A leucine on a hydrophobic helix is the landmark of this site on the target, an SRPBCC family protein. The starting design, a 64-residue minibinder with three helices, gathers aromatic and aliphatic side chains around it. All structures and binding outcomes described here are computed, not measured.

Target sequence: MSRFTTVTRQGRVPATPAQITALVSSTAGFTVINPHLTQDPNLQITPRGVASGVGSAFAFRGKNGKGTQTVTDVTASSVEYAIDMGGMGQSRQRIDIKPDGAESIVTWSMTLDAGHNPLLRLFGLLAGKILGPSVEIGIRNLAAHDWAGKTVHAVATSAR

Starting binder: SELKREAKRNYERLVAVAKGKGMELEDYVREFFKFLLSDMFYSKDVDALIDYFLDLLEVIKNIN

Folding the sequences together gives this model.
């Protein structure tokens, strides 16, 4: 039984990789499409760290649990997150973005690290049935987002 | 297969964990997954999903 279980969903999004990366690599932007807010509208989100990019994070607290999500890596075509739920374990999310004409193909993955927990390792047999709907909601929210109504003007930044 | 033998070993470890906590296996699984499932999914039937997982554990229990 594998220590790591990954659930992956893919969808077409009417935006460029730069637009998608900019949205999902910030706490404010991720909140707009957060599948857990779609599922629990009373979820409390408290921003932590920097506003965007690596180190952008938020604490979340809902009726069904709490934890922290942190942006851990950003490239021109991907964003990765760590999710720490304390004693319930750790997981990662990754959003990969491939341009396809004026649109993008977005691959959203969630990886459960079962560590040494035999229950979580056996849970991996059901991961697609249990985690898939949440990942699909995330893809759907990205696809439904009003990209045409938002013009992101380039802001000159120092090379670092 | 090796995958089936690994599943059986993890099942036996899970039984031992529950026993060490003084809990029936079903109760341990239900408490653990109510937290996990409610936090991660749009679901109207968390109990049915847990029942499905418990049925899968019964299949694994009977692997030789």
């Amino acid at each position: 039984m594998s220590r790591f279980t990954t659930v992956t969903r893919q969808g077409r999004v009417p935006a460029t990789p730069a637009q998608i990366t900019a949205l999902v690599s910030s706490t404010a932007g991720f909140t707009v499409i957060n599948p857990h807010l779609t599922q629990d509208p009373n979820l409390q989100i408290t921003p932590r760290g920097v506003a965007s990019g690596v180190g952008s994070a938020f604490a979340f607290r809902g009726k069904n649990g709490k934890g922290t999500q942190t942006v851990t890596d950003v490239t021109a075509s991907s964003v990765e997150y760590a999710i720490d739920m304390g004693g319930m374990g750790q997981s990662r999310q990754r959003i990969d973005i491939k341009p396809d004409g004026a649109e993008s193909i977005v691959t959203w993955s969630m990886t459960l690290d079962a560590g040494h927990n035999p229950l979580l390792r056996l849970f991996g047999l059901l991961a697609g049935k249990i985690l898939g709907p949440s990942v699909e909601i995330g893809i759907r929210n990205l696809a439904a987002h009003d990209w045409a109504g938002k013009t992101v003007h380039a802001v000159a930044t120092s090379a670092r | 297969s090796e995958l089936k033998r690994e599943a059986k070993r993890n099942y036996e470890r899970l039984v031992a964990v529950a026993k060490g906590k003084g809990m029936e296996l079903e109760d341990y699984v239900r408490e653990f997954f109510k937290f996990l499932l409610s936090d991660m999914f749009y679901s109207k039937d968390v109990d049915a999903l847990i029942d499905y997982f418990l049925d899968l554990l019964e299949v694994i229990k009977n692997i030789n």

That leucine is the target's Leu119, met by the binder's Leu14, Tyr28, Phe32 and Phe33. The target's Pro118, Leu122, Phe123 and Leu126 extend the nonpolar surface, and its Met85 and Met88 lie on a nearby loop. Every change below is made in the binder.

## Positions 36 and 41

Changing leucine 36 to phenylalanine and phenylalanine 41 to glycine is predicted to be helpful. On helix 2, Leu36 rests against the target's Phe123, whereas the new ring reaches its Gly87 and Met88. Glycine removes a loop side chain that only grazes the target. Better packing or a freer loop could explain the gain, and both changes are carried forward.

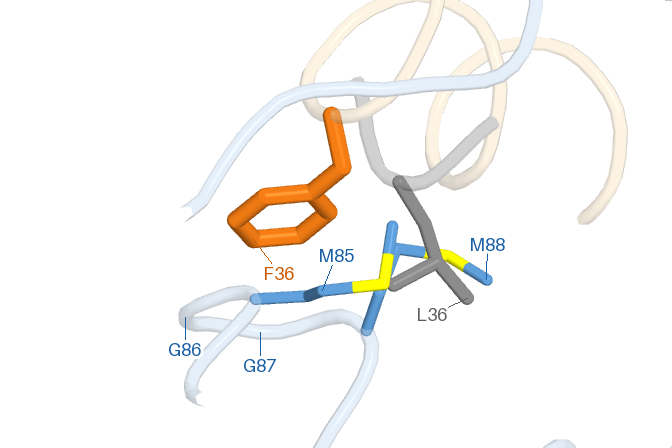
Leucine 36 (gray) to phenylalanine (orange), with the target's Met85, Gly86, Gly87 and Met88 in blue. In every panel, a dashed line is a polar contact in that particular model; a bond that most other predictions lack is treated as absent in the text.

## Positions 7 and 33

Alanine 7 to arginine with phenylalanine 33 to arginine is predicted to be very harmful, leaving no reliable bound structure. Ala7 on helix 1 scarcely meets the target, but Phe33 lies among the target's Met88, Leu119 and Phe123. A charge is probably hard to accommodate in such oily surroundings.

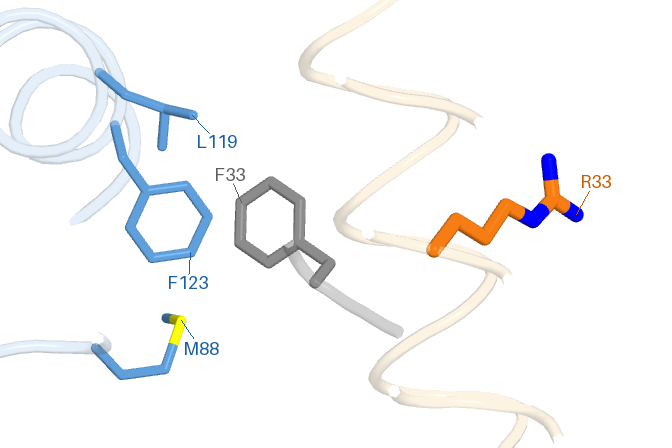
Phenylalanine 33 to arginine, beside the target's Met88, Leu119 and Phe123.

## Positions 36 and 43

This variant returns phenylalanine 36 to leucine and changes serine 43 to arginine, and is predicted to be harmful. Leu36 keeps the target's Met88 but loses Gly87, and the binder's Phe32 also leaves Met88. In the loop, Arg43 gives up serine's faint contact with the target's Lys63, possibly through charge repulsion.

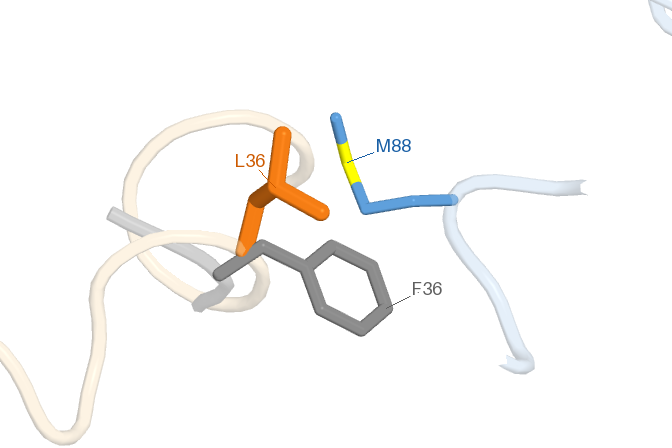
Phenylalanine 36 to leucine, beside the target's Met88.

## Positions 33 and 36

Phenylalanine 33 to leucine and phenylalanine 36 to leucine are together predicted to be harmful. Both leucines touch the target's hydrophobic helix, but neither reaches its Met88, and the binder's Phe32 loses that contact too. The smaller side chains seem to leave the methionine loop poorly covered.

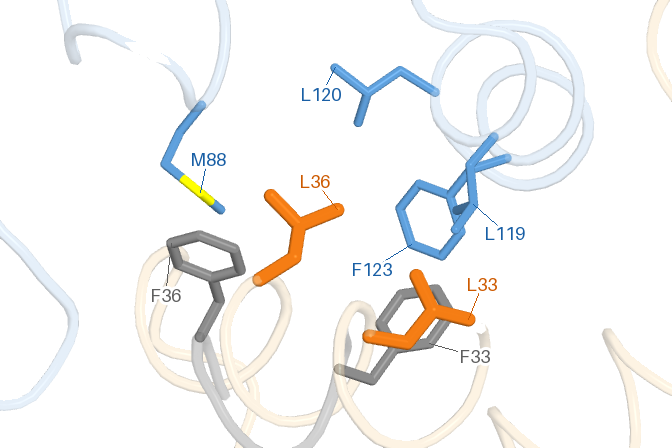
Phenylalanines 33 and 36 to leucine, with the target's Met88, Leu119, Leu120 and Phe123.

## Positions 3 and 39

Changing leucine 3 to lysine and aspartate 39 to asparagine is predicted to be strongly harmful. Asp39, on helix 2, forms salt bridges with the target's Arg61 and Lys66, while neutral asparagine holds no lasting contact. Lys3 also abandons the target's Met1. The lost charge pairing is a plausible cause, though the effects cannot be separated.

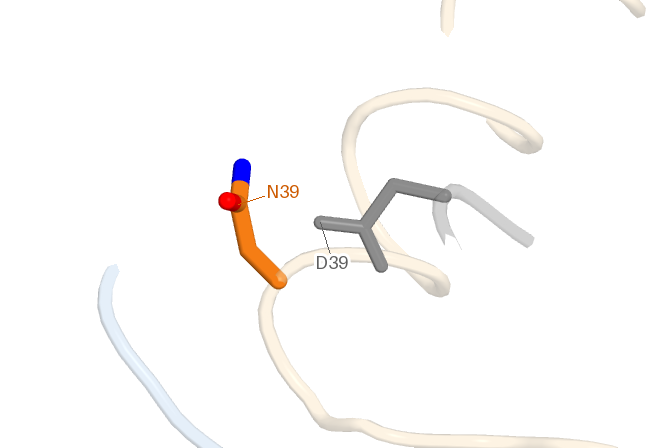
Aspartate 39 to asparagine, with no target residue near enough to draw.

## Positions 11 and 13

Tyrosine 11 to tryptophan with arginine 13 to valine is predicted to be very harmful, and the binder can no longer be placed with confidence. On helix 1, Tyr11 brushes the target's Leu122, and Arg13 lies against its Pro118, near the like-charged Arg121. Any relief of repulsion is apparently outweighed, perhaps by lost packing or tryptophan's bulk.

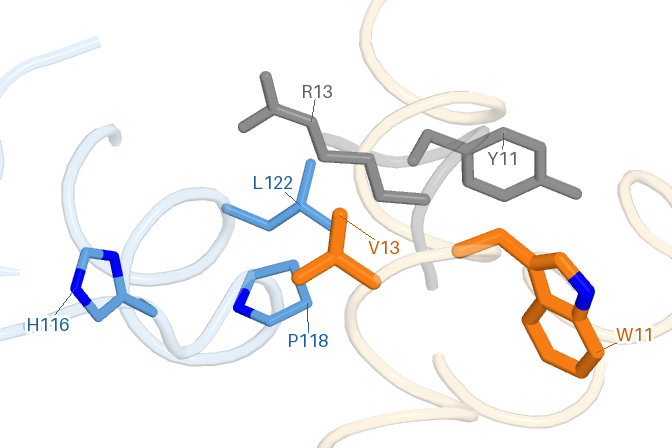
Tyrosine 11 to tryptophan and arginine 13 to valine, near the target's His116, Pro118 and Leu122.

## Positions 29 and 46

Together, valine 29 to isoleucine and valine 46 to asparagine are predicted to be harmful. Either side chain at 29 only skims the target's Leu119, but the neighboring binder residue Tyr28 now loses that leucine. On helix 3, Asn46 drops faint contacts with the target's Lys63 and Asn64. New contacts elsewhere do not appear to compensate.

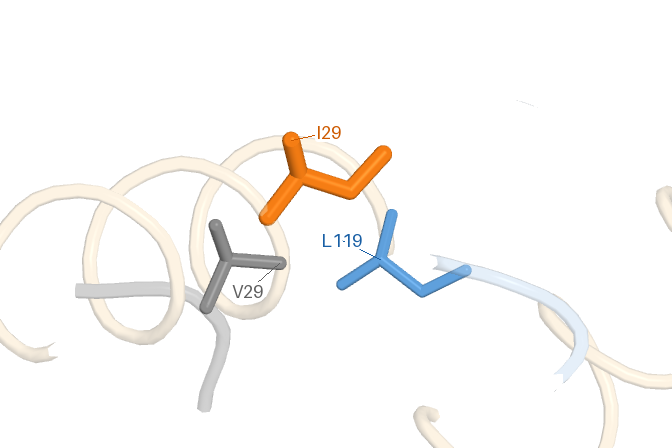
Valine 29 to isoleucine, beside the target's Leu119.

## Positions 33 and 57

The variant with phenylalanine 33 to arginine and leucine 57 to isoleucine is predicted to be severely harmful, with no dependable binding arrangement. Isoleucine preserves the nonpolar character of a helix 3 residue that meets the target's Leu122. Suspicion therefore falls on Arg33, which again brings charge to a hydrophobic patch.

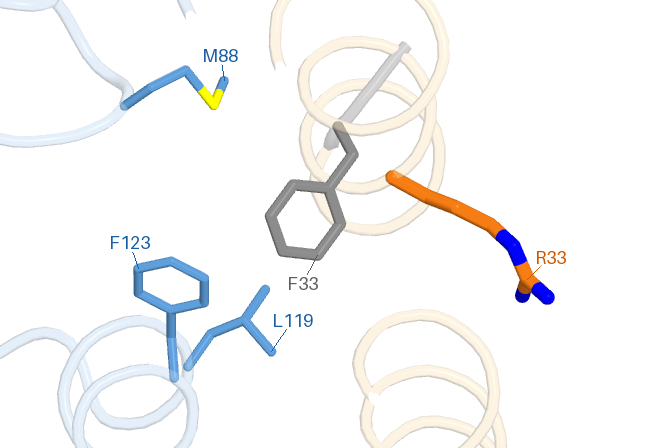
Phenylalanine 33 to arginine, with the target's Met88, Leu119 and Phe123.

## Positions 6 and 29

Changing glutamate 6 to aspartate and valine 29 to lysine is predicted to be very harmful, and the binder's placement becomes uncertain. Glu6 lies against the target's Met1, which aspartate may be too short to reach. Lysine would also put a charge near the target's Leu119. Either could be responsible.

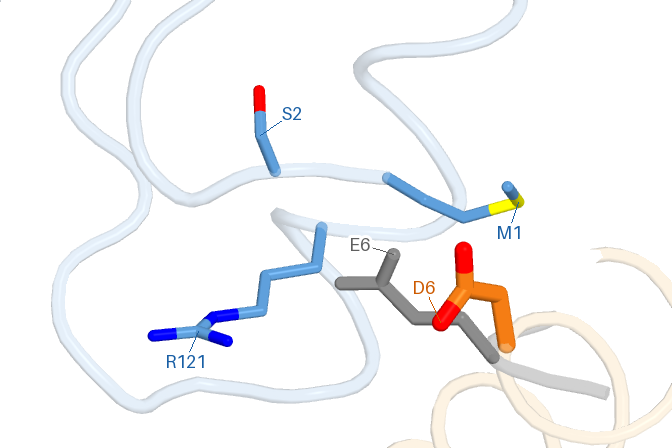
Glutamate 6 to aspartate, near the target's Met1, Ser2 and Arg121.

## Positions 39 and 52

Aspartate 39 to glutamine, paired with tyrosine 52 to methionine, is predicted to be strongly harmful. Glutamine trades the salt bridges to the target's Arg61 and Lys66 for glancing contacts. On helix 3, Met52 keeps the target's Lys129 but loses Leu126, so both charge pairing and nonpolar packing are reduced.

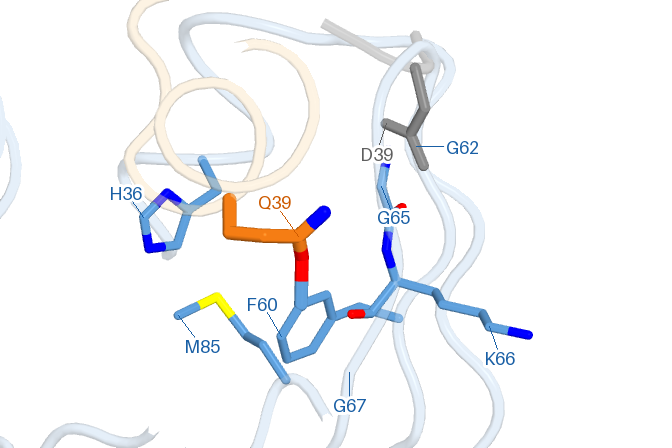
Aspartate 39 to glutamine, among target residues including Gly65, Lys66 and Met85.

## Positions 45 and 49

Changing aspartate 45 to tyrosine and leucine 49 to phenylalanine is predicted to be very harmful. The binder's loop loses a salt bridge to the target's Lys63. On helix 3, Phe49 keeps the target's Phe123 but exchanges Ile130 for Leu126. Its bulk may disturb the fit, since the binder's Tyr28 and Phe32 lose the target's Leu119 and Met88, respectively.

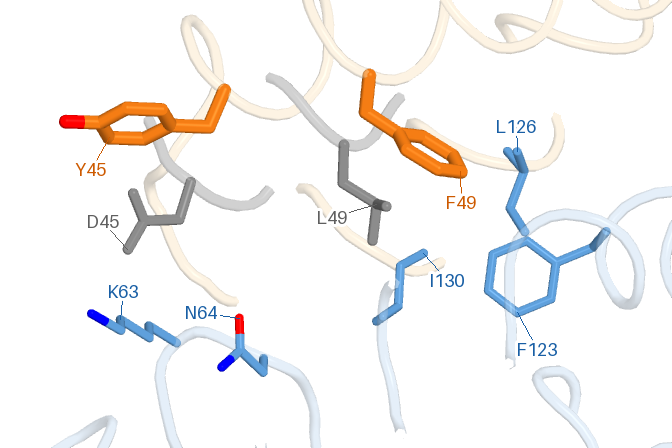
Aspartate 45 to tyrosine and leucine 49 to phenylalanine, with the target's Lys63, Phe123, Leu126 and Ile130.

## Positions 14 and 37

Leucine 14 to phenylalanine with leucine 37 to isoleucine is predicted to be severely harmful, yielding no trustworthy complex. Leu14 fits against the target's Pro118 and Leu119, and Leu37 against its Met88. Both replacements are nonpolar, which suggests that shape matters: a ring may crowd the site, or isoleucine's branching may suit the helix less well.

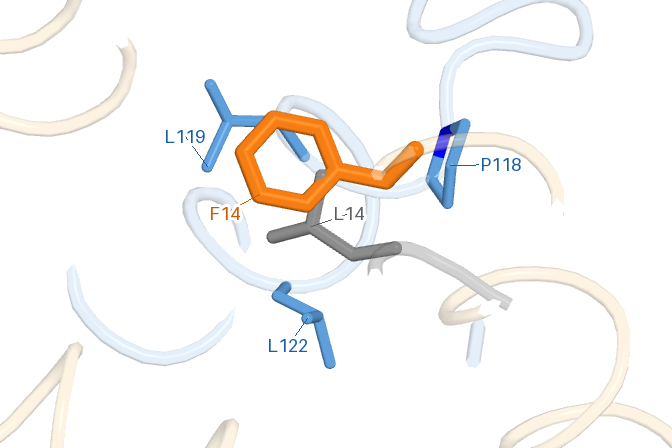
Leucine 14 to phenylalanine, beside the target's Pro118, Leu119 and Leu122.

## Positions 35 and 52

Phenylalanine 35 to glutamate and tyrosine 52 to leucine are together predicted to be helpful. Neither residue at 35 has a stable target contact, and Leu52 meets the target's Leu126 and Lys129 as tyrosine does. The contacts do not explain the gain, though glutamate may suit an exposed helical position. This becomes the best design so far.

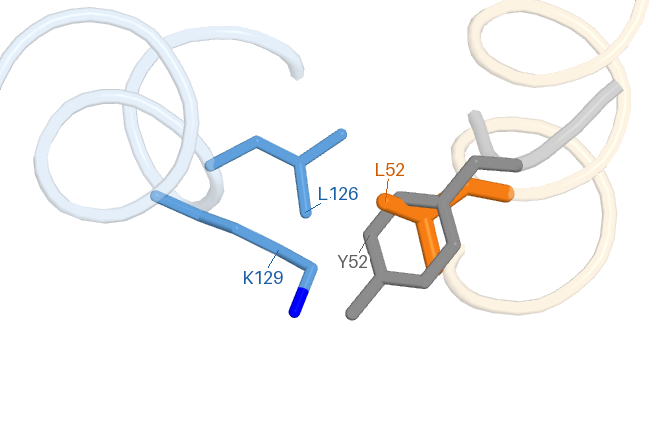
Tyrosine 52 to leucine, beside the target's Leu126 and Lys129.

## Positions 33 and 49

Changing phenylalanine 33 to leucine and leucine 49 to lysine is predicted to be very helpful. Leu33 keeps the target's Leu119 and Phe123 while releasing Met88. Lys49 leaves the target's Phe123 but stays against Ile130, presumably through its hydrocarbon stem.

The binder shifts, gaining contacts with the target's Met1 and Asn64, and its Arg13 no longer sits near the target's Arg121. The benefit may come from this resettling. Unlike the earlier Leu33 variant, this one retains Phe36 to cover the methionine loop. Both changes are carried forward.

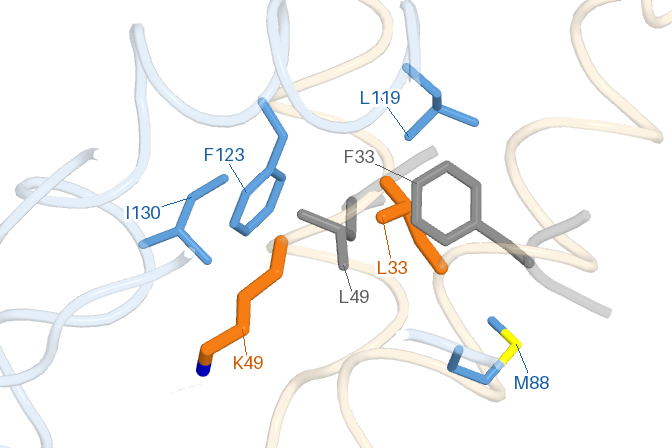
Phenylalanine 33 to leucine and leucine 49 to lysine, with the target's Met88, Leu119, Phe123 and Ile130.

## Positions 34 and 39

Lysine 34 to isoleucine with aspartate 39 to tyrosine is predicted to be harmful. Ile34 still meets the target's Asn64. Tyr39 keeps the hydrogen bond to the backbone of the target's Lys66 and adds packing against Phe60, Gly65 and Met88. However, the binder's Phe36 loses the target's Met85, and its Tyr42 loses His36, so the new ring may displace useful neighbors.

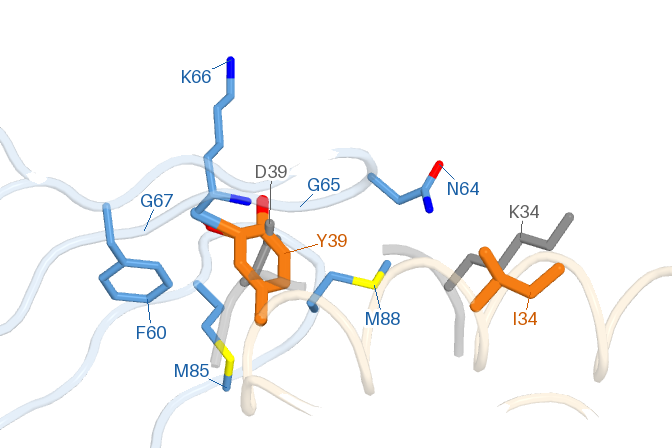
Lysine 34 to isoleucine and aspartate 39 to tyrosine, near the target's Phe60, Asn64, Lys66 and Met85.

## Positions 38 and 53

The variant with serine 38 to leucine and phenylalanine 53 to isoleucine is predicted to be very harmful, with no well-defined bound position. Ser38 sits against the target's Asn64 and Gly65, where leucine may lack room. On helix 3, Phe53 spans the target's Leu119, Leu122 and Phe123, a reach isoleucine probably cannot match.

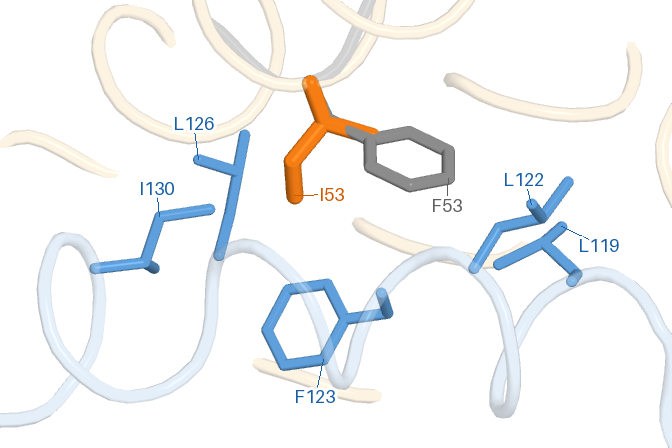
Phenylalanine 53 to isoleucine, with the target's Leu119, Leu122, Phe123, Leu126 and Ile130.

## Positions 29 and 35

Changing valine 29 to alanine and glutamate 35 to aspartate is predicted to be strongly harmful. Their respective contacts with the target's Leu119 and Met88 persist, offering no direct explanation. Farther along, the binder's Gly41 and Ser43 lose hydrogen bonds to the target's His36 and Asp40. Aspartate, a poorer helix former, may unsettle helix 2 and the following loop.

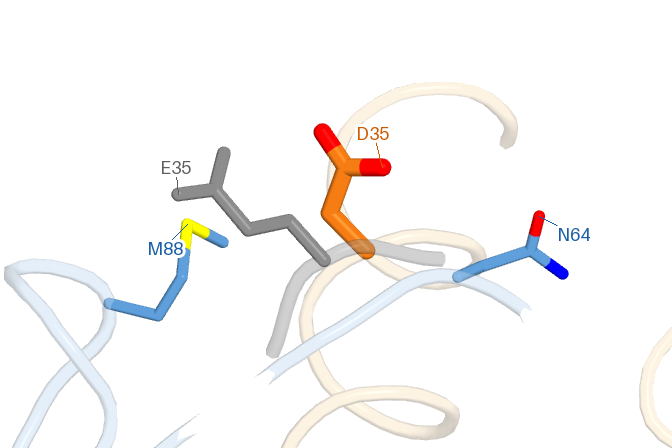
Glutamate 35 to aspartate, near the target's Asn64 and Met88.

## Positions 34 and 39 again

Lysine 34 to proline with aspartate 39 to asparagine is predicted to be very harmful. Pro34 loses the target's Asn64, while Asn39 keeps its hydrogen bond to the backbone of the target's Lys66. The binder's Tyr28 and Phe32 both leave the target's Leu119, consistent with proline distorting helix 2, although the lost charge may contribute.

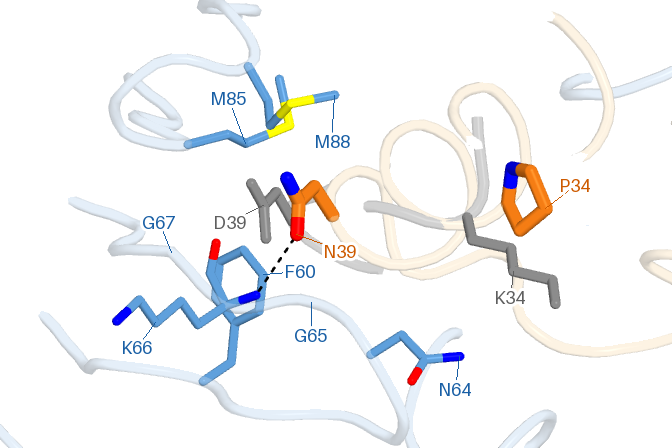
Lysine 34 to proline and aspartate 39 to asparagine, near the target's Asn64, Gly65, Lys66 and Met85.

## What the target wants

The best design overall carries Leu33, Glu35, Phe36, Gly41, Lys49 and Leu52. It is predicted to bind far better than the start, with a confidently modelled interface.

Final binder: SELKREAKRNYERLVAVAKGKGMELEDYVREFLKEFLSDMGYSKDVDAKIDLFLDLLEVIKNIN

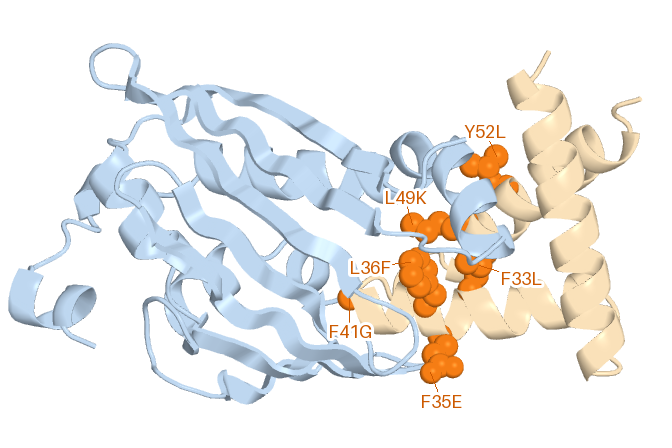
The final complex, with the target in pale blue, the binder in pale orange and side chains that differ from the start as orange spheres.

The predictions favor a closely fitted nonpolar face against the target's Leu119 helix, supplied by the binder's Leu14, Tyr28, Phe32, Leu33 and Phe53. They also favor phenylalanine at binder position 36, which links the target's Met85 and Met88 with its Leu120 and Phe123. Toward the edge, the binder's Lys49 and Leu52 suit the target's Ile130 and Lys129.

Beside this core, the favored design uses small or polar residues. Its Ser38 and Asp39 meet the target's Asn64 to Lys66 stretch, and every variant replacing that aspartate fares worse. Its Gly41 and Ser43 form hydrogen bonds with the target's His36 and Asp40.

Because the changes come in pairs, these individual preferences remain inferences. The predictions favor binders that avoid positive charge at 29 and 33, extra bulk at 14 and 38, a smaller side chain at 36 or 53, and residues that destabilize helix 2.